# Reading a Designed Interface Against an SMI1/KNR4 Family Protein

The target is an SMI1/KNR4 family protein from Catenulisporales; the sequence shown may be one domain of it.

Target sequence: MDEFDDLVSRVRSWATATAEERGANLPEPATAEQIAAAESILGYALHPLLKRLFQEVANGGYGPEHWRLMPLERLTLCPHVDAPPDQPRAWPDQVLAVMDVGCAMLAAVDCADGRGGQVLLMDPNAFDSGQPEAWYLEAATLPQWLEGWLDGSSWLCEQDDPEDIAWPTPWDDAAARLGQKIQPNGSH

Starting binder sequence: SRAERDRADVEAIRAKLADPDGRVTRKDAKLLLRIVAIARDAGDEALIALAEQTHVEVRKELARQQ

A model of the two together, with the target as the first chain:
Amino acid sequence: MDEFDDLVSRVRSWATATAEERGANLPEPATAEQIAAAESILGYALHPLLKRLFQEVANGGYGPEHWRLMPLERLTLCPHVDAPPDQPRAWPDQVLAVMDVGCAMLAAVDCADGRGGQVLLMDPNAFDSGQPEAWYLEAATLPQWLEGWLDGSSWLCEQDDPEDIAWPTPWDDAAARLGQKIQPNGSH
Amino acid sequence: SRAERDRADVEAIRAKLADPDGRVTRKDAKLLLRIVAIARDAGDEALIALAEQTHVEVRKELARQQ
């Protein structure tokens, strides 16, 4: 009855098939204890669908083409989480890096965005993460992000794209979100 | 080979950066991301370094071109 049941099942099947094609094994799914430990370090809950991906598919290790969701233990070691208290990384609150895109770029899930879960791309190569211009909207929702993996429409996938649409669009809320502190157990 | 083609693609992008009339695109930046990912799988450290440096230059030039 969960609204994500069909999608999680399809992602699990897809991830299994993809790992087989690559001659690899998926990591074991994360335990509830591993997730609780990660959320304790983060100070907020994972987006509900993201949590299900870790618990029901695998502890990372799958994704479109050459890119893979990071395992939980890597999420909590990213600089925006593991910065010294006196040198925090400028970063939108409750936005969690989950995929290393390369060239220092990260895909991130907005864990504060209730059931939608927008997915962002942070590109530090012309601007740093504290500047709104570094941030792009990769997918309007987590389900849409995952559907793009399954059907090959993700911007990361090889496509015959026009040059002007090969990159995600700017994240319009970046400036507002960079200045915002979000209460972990609030309205989400 | 794949590495030879990828290296040629990186060099073509670098030629555009060096050309006063050359223009780089977001598709160039995306191609470089793919080249880095493939080179990481292959353990080709020289290609990784070249493609990553080229990507930084492309991203900065894209910002300037706007």

Every structure and every binding outcome described here comes from a computer model, and none has been measured.

## Helix 3 against Asp123, and the start of helix 2

With respect to the target, does the Arg59→His + Lys60→Val variant of the binder bind more tightly than the incumbent, here the starting design?

Result: No; binding is predicted to be weaker, and the starting design stays the incumbent. Both residues sit on the binder's helix 3. Arg59 forms a salt bridge with the target's Asp123, hydrogen-bonds to its Tyr136, and packs against Asn125 and Trp167. His59 keeps the packing and a hydrogen bond to Asp123, but loses the salt bridge and Tyr136. Lys60 makes only slight contact with the target's Asn125 and Ala126, and Val60 makes none that lasts. The thinner set of polar contacts may contribute, though the pair cannot show which mutation matters more.

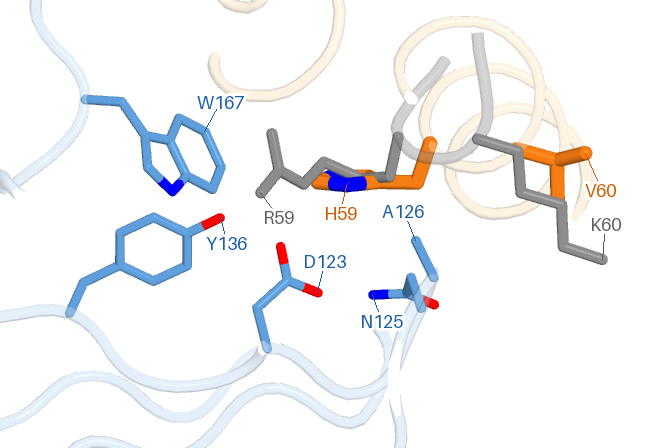
Close-up of Arg59→His and Lys60→Val near target residues Asp123, Asn125, Ala126, Tyr136 and Trp167, with the old side chains gray, the new ones orange and the target's residues blue. In every panel, a dashed line is a polar contact in that particular model; the description keeps to bonds found in a majority of the models.

Is Arg26→Asn + Glu57→Gly an upgrade?

Result: Yes, a predicted upgrade, and both mutations are carried forward. Residue 26 opens the binder's helix 2, where Arg26 only packs against the target's Trp167. Asn26 keeps that contact and adds packing on Ile165, a side-chain hydrogen bond to the backbone of Ile165, and a hydrogen bond from its own backbone to Asp164. Next to it, the binder's Lys27 also gains hydrogen bonds to Glu163 and Asp164. A likely reason is that a short, polar side chain suits this stretch of exposed target backbone. Residue 57, on helix 3, has no steady target contact before or after, so its share in the gain is unknown.

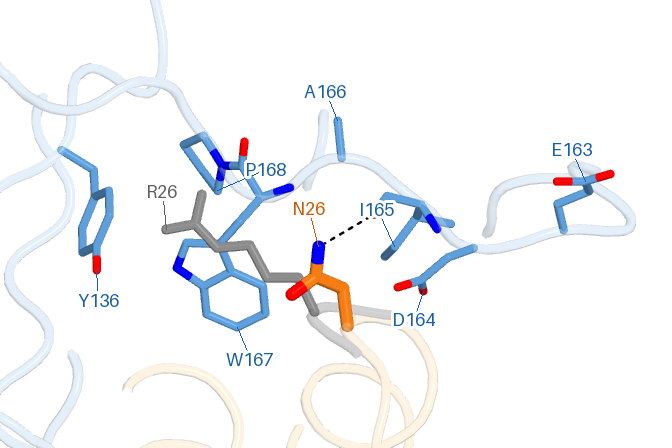
Close-up of Arg26→Asn near target residues Glu163, Asp164, Ile165 and Trp167.

## The middle of helix 2, with its partners on helix 3

True or false: Lys30→Arg + Arg59→Tyr makes the binder a weaker binder of the target.

Result: True, it is predicted to become weaker, so neither mutation is kept. On helix 2, Lys30 hydrogen-bonds to the backbone of the target's Trp155 and Cys157 and packs on Trp155, Leu156 and Ile165. Arg30 keeps the bond to Trp155 but packs only on Ile165. On helix 3, Tyr59 gives up the salt bridge to Asp123 and the contacts with Tyr136 and Trp167, packing instead on Asn125 and Ala126. Tyrosine carries no charge to pair with Asp123, which may be part of the cost, but the two changes are not separated.

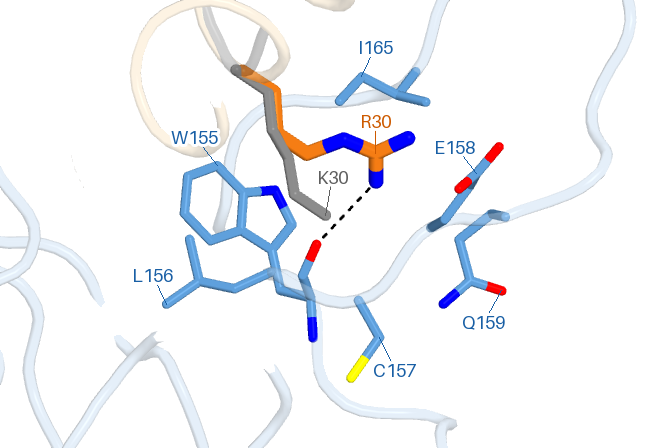
Close-up of Lys30→Arg near target residues Trp155, Leu156, Cys157 and Ile165.

With respect to the target, does the Lys30→Arg + Glu52→Asp variant of the binder bind more tightly than the incumbent?

Result: No; binding is predicted to be weaker, and the incumbent stands. Arg30 now hydrogen-bonds to the backbone of the target's Trp155 and Leu156, while its bond to Cys157 and its packing on Trp155 are gone. On helix 3, Asp52 does what Glu52 did: it hydrogen-bonds to the backbone of the target's Cys103 and packs against that residue. The binder's Val56 also loses its contact with Asn125. These are modest shifts, and they do not clearly explain the result.

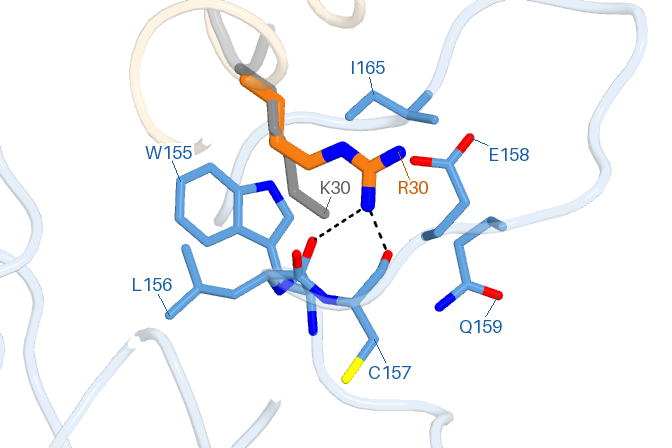
Close-up of Lys30→Arg near target residues Trp155, Leu156, Cys157, Glu158 and Ile165.

Is Arg40→Tyr + Lys60→His an upgrade?

Result: No, a predicted downgrade, and both mutations are dropped. Arg40, further along helix 2, forms a salt bridge with the target's Asp100; Tyr40 has no steady target contact. Lys60 packs on Ala126, and His60 keeps that contact while adding a hydrogen bond to the backbone of Asn125. Because position 60 gains a contact, the lost charge pair at Asp100 is the more plausible cause, though the step does not test it alone.

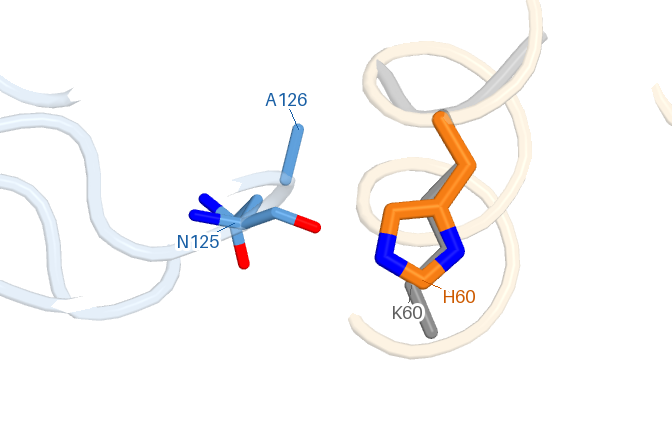
Close-up of Lys60→His near target residues Asn125 and Ala126.

True or false: Lys27→His + Leu33→Tyr makes the binder a weaker binder of the target.

Result: True, it is predicted to become much weaker, and the incumbent is unchanged. Lys27 hydrogen-bonds to the backbone of the target's Asp161, Pro162 and Glu163, and its own backbone bonds to Asp164; His27 only packs on Ile165. Leu33, in the middle of helix 2, packs on the target's Val101, Cys103, Met105 and Trp155. Tyr33 loses Cys103 but touches Trp67 and Trp167 as well. More contacts at position 33 therefore do not mean better predicted binding. Tyrosine's bulk and polar end may fit this apolar patch poorly, but the losses around Lys27 could matter too.

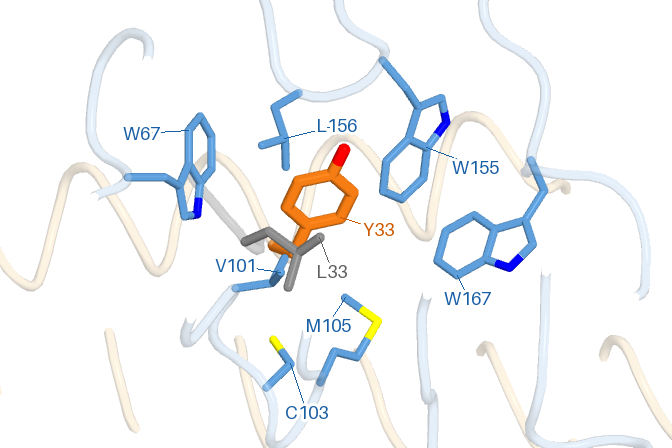
Close-up of Leu33→Tyr near target residues Trp67, Val101, Cys103, Met105, Trp155 and Trp167.

## The outward turns of helix 3

With respect to the target, does the Arg59→Ile variant of the binder bind more tightly than the incumbent?

Result: No, predicted binding is essentially unchanged, and Arg59 stays. This mutation stands alone. Ile59 loses the salt bridge to the target's Asp123 and the hydrogen bond to Tyr136, yet still packs on Asn125 and Trp167. The retained packing may make up for the lost polar contacts. In the model, then, the charge at position 59 is not essential.

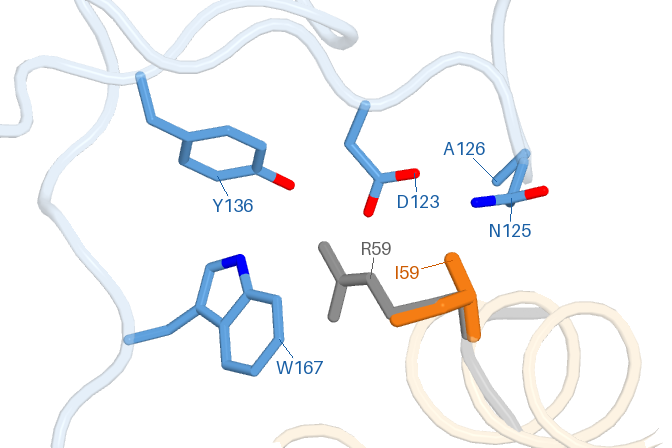
Close-up of Arg59→Ile near target residues Asp123, Asn125, Tyr136 and Trp167.

Is Asp9→Ser + Ala63→Leu an upgrade?

Result: Yes, a predicted upgrade, and both mutations join the incumbent. Ala63, near the end of helix 3, makes no steady contact in the incumbent, whereas Leu63 packs on the target's Phe127. A larger apolar side chain meeting an aromatic ring is a reasonable explanation. Residue 9, on helix 1, touches nothing on the target either before or after, so the contacts give it no visible role, but the step does not rule one out.

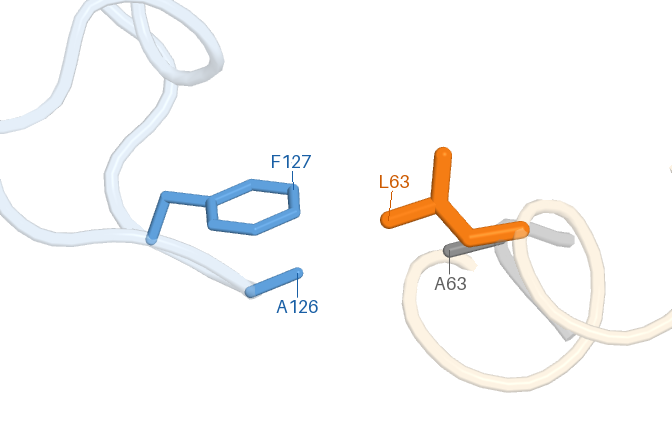
Close-up of Ala63→Leu near target residues Ala126 and Phe127.

## The apolar centre of helix 2 and the loop before it

True or false: Leu33→Asp makes the binder a weaker binder of the target.

Result: True, it is predicted to become much weaker, and Leu33 is retained. Leu33 packs on the target's Val101, Cys103, Met105 and Trp155. With Asp33, the model no longer settles on a clear placement of the binder, so no new contacts can be described. As the only mutation in the step, it is responsible for the loss. A negative charge is probably a poor match for this largely apolar surface.

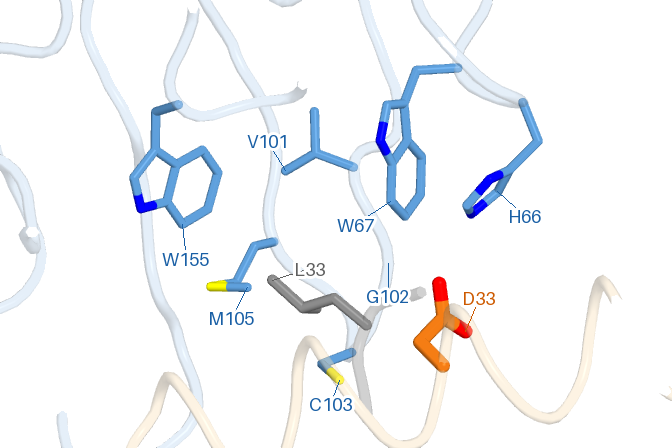
Close-up of Leu33→Asp near target residues Val101, Cys103, Met105 and Trp155.

With respect to the target, does the Lys30→Glu + Arg34→Tyr variant of the binder bind more tightly than the incumbent?

Result: No; binding is predicted to be much weaker, and both original residues remain. Glu30 loses Lys30's hydrogen bonds to the backbone of the target's Trp155 and Cys157, keeping only packing on Ile165. Arg34, one turn along helix 2, forms salt bridges with the target's Glu65 and Glu158. Tyr34 replaces them with packing on Glu65, His66 and Trp67 and hydrogen bonds to the backbone of Leu156 and Glu158. Together the mutations remove two positive charges and add a negative one beside an acidic part of the target, which may explain the size of the drop.

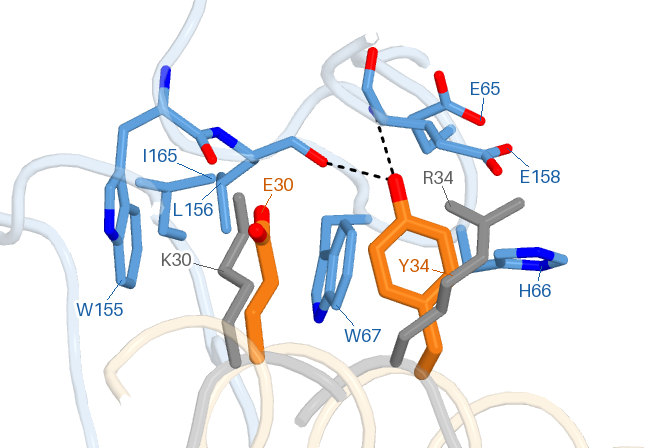
Close-up of Lys30→Glu and Arg34→Tyr near target residues Glu65, His66, Trp67, Trp155, Glu158 and Ile165.

Is Thr25→Asp an upgrade?

Result: No, a predicted downgrade, and Thr25 stays. It lies in the loop just before helix 2 and packs on the target's Asp164. Asp25 has no steady target contact, and the neighbouring hydrogen bonds from the backbones of the binder's Asn26 and Lys27 to Asp164 disappear as well. Repulsion between two negative charges is a likely reason, and here the mutation is tested alone.

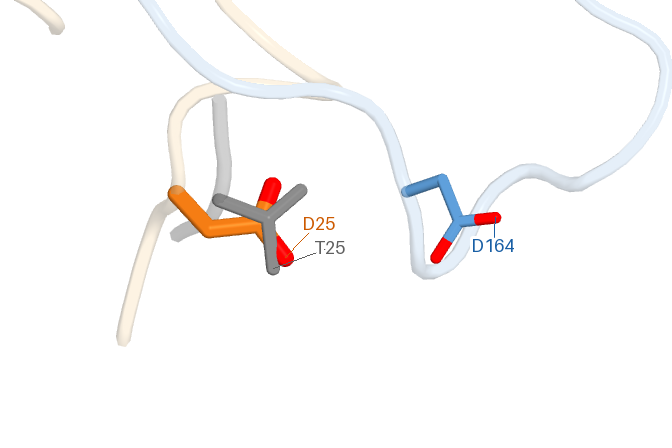
Close-up of Thr25→Asp near target residue Asp164.

## Where helix 3 meets Cys103 and Met105, and helix 2 again

True or false: His55→Phe makes the binder a weaker binder of the target.

Result: False, it is predicted to become a stronger binder, and Phe55 is carried forward. His55, on helix 3, packs on the target's Cys103 and hydrogen-bonds to Asn125. Phe55 gives up that hydrogen bond but packs on Cys103, Met105 and Asn125. As a single mutation, it earns the credit itself. An apolar aromatic ring probably suits the surface around Cys103 and Met105 better than the more polar histidine.

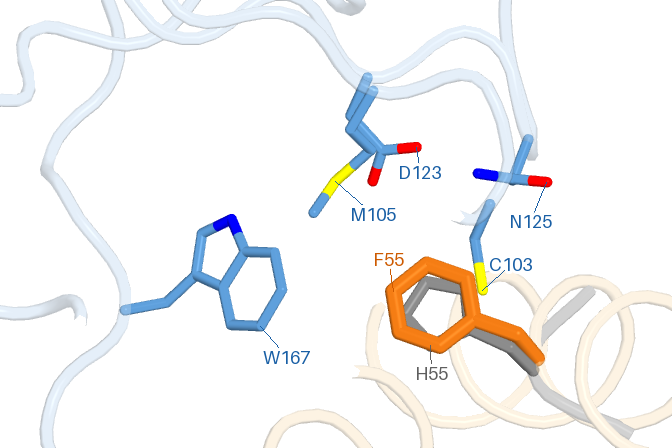
Close-up of His55→Phe near target residues Cys103, Met105 and Asn125.

With respect to the target, does the Asn26→Gln + Leu33→Gly variant of the binder bind more tightly than the incumbent?

Result: No; binding is predicted to be much weaker, and neither mutation is kept. Gln26 still packs on the target's Ile165 and Trp167 but loses both of Asn26's hydrogen bonds, to Asp164 and Ile165. Gly33, with no side chain to fill the space, leaves only faint contact with Trp67 and Cys103. The loss of Leu33's apolar bulk is probably important, though the step does not divide the blame.

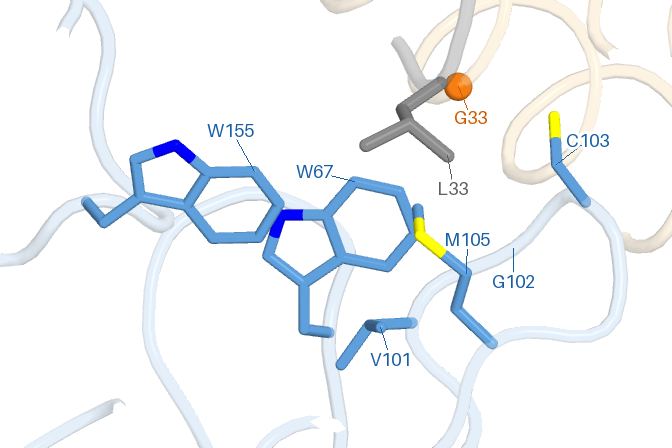
Close-up of Leu33→Gly near target residues Trp67, Val101, Cys103, Met105 and Trp155.

Is Lys27→Pro + Arg34→Leu an upgrade?

Result: No, more of a sidegrade: predicted binding is about the same, and the incumbent is kept. Pro27 loses every hydrogen bond Lys27 makes to the target's Asp161, Glu163 and Asp164, and packs on Pro162 and Ile165. Leu34 loses the salt bridge to Glu65 and packs on His66. The contacts alone do not explain why so many polar losses cost so little; new apolar packing may compensate.

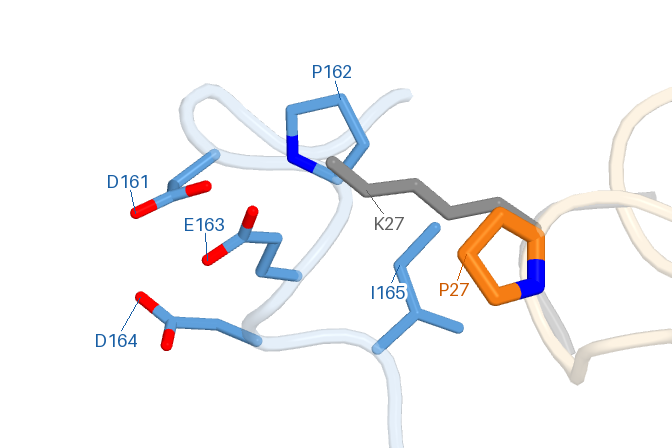
Close-up of Lys27→Pro near target residues Asp161, Pro162, Glu163, Asp164 and Ile165.

True or false: Ala29→Ile + Lys30→Val makes the binder a weaker binder of the target.

Result: True, it is predicted to become weaker, and the incumbent stands. Ile29 packs on the target's Trp167, just as Ala29 does. Val30 packs on Trp155, Leu156 and Ile165 but cannot make Lys30's side-chain hydrogen bonds to the backbone of Trp155 and Cys157. Elsewhere, the binder's Leu63 loses Phe127 and Val56 loses Asn125. The missing hydrogen bonds are a plausible cause, but the added bulk at position 29 is not excluded.

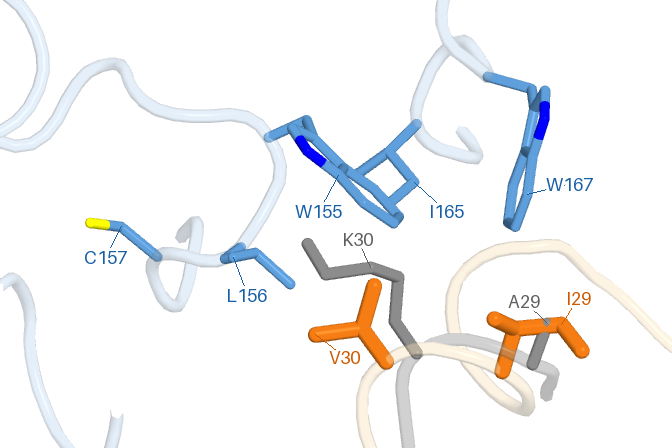
Close-up of Ala29→Ile and Lys30→Val near target residues Trp155, Leu156, Cys157, Ile165 and Trp167.

## The best design as a whole

The overall best is the incumbent carrying Asp9→Ser, Arg26→Asn, His55→Phe, Glu57→Gly and Ala63→Leu. It is predicted to bind far better than the starting design.

Final binder sequence: SRAERDRASVEAIRAKLADPDGRVTNKDAKLLLRIVAIARDAGDEALIALAEQTFVGVRKELLRQQ

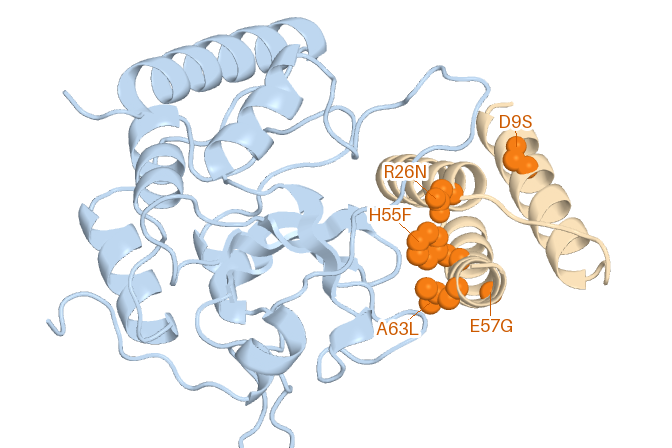
The whole final complex, with the target pale blue, the binder pale orange and the side chains that differ from the start shown as orange spheres.

## What this target wants from a binder

The predictions favor an apolar centre framed by polar contacts. Position 33 is the clearest anchor: leucine fits the patch of Val101, Cys103, Met105 and Trp155, while aspartate alone is ruinous and tyrosine and glycine appear only in badly weakened pairs. Phenylalanine at 55 extends this patch, and leucine at 63 probably helps by reaching Phe127.

At the start of helix 2, the predictions favor a small polar residue at 26, with asparagine the best seen, and no negative charge at 25, close to the target's Asp164. Lysine at 30 looks valuable for its hydrogen bonds to target backbone: arginine, glutamate and valine all appear in weaker variants, though always with a second mutation. Arginine at 40, facing Asp100, also seems worth keeping, with the same doubt.

Some positions are more forgiving. Isoleucine at 59 matches arginine, and proline at 27 together with leucine at 34 costs little. A salt bridge is therefore not automatically decisive here. What to avoid is a charge or a cavity in the apolar centre, and added negative charge beside the target's acidic loop.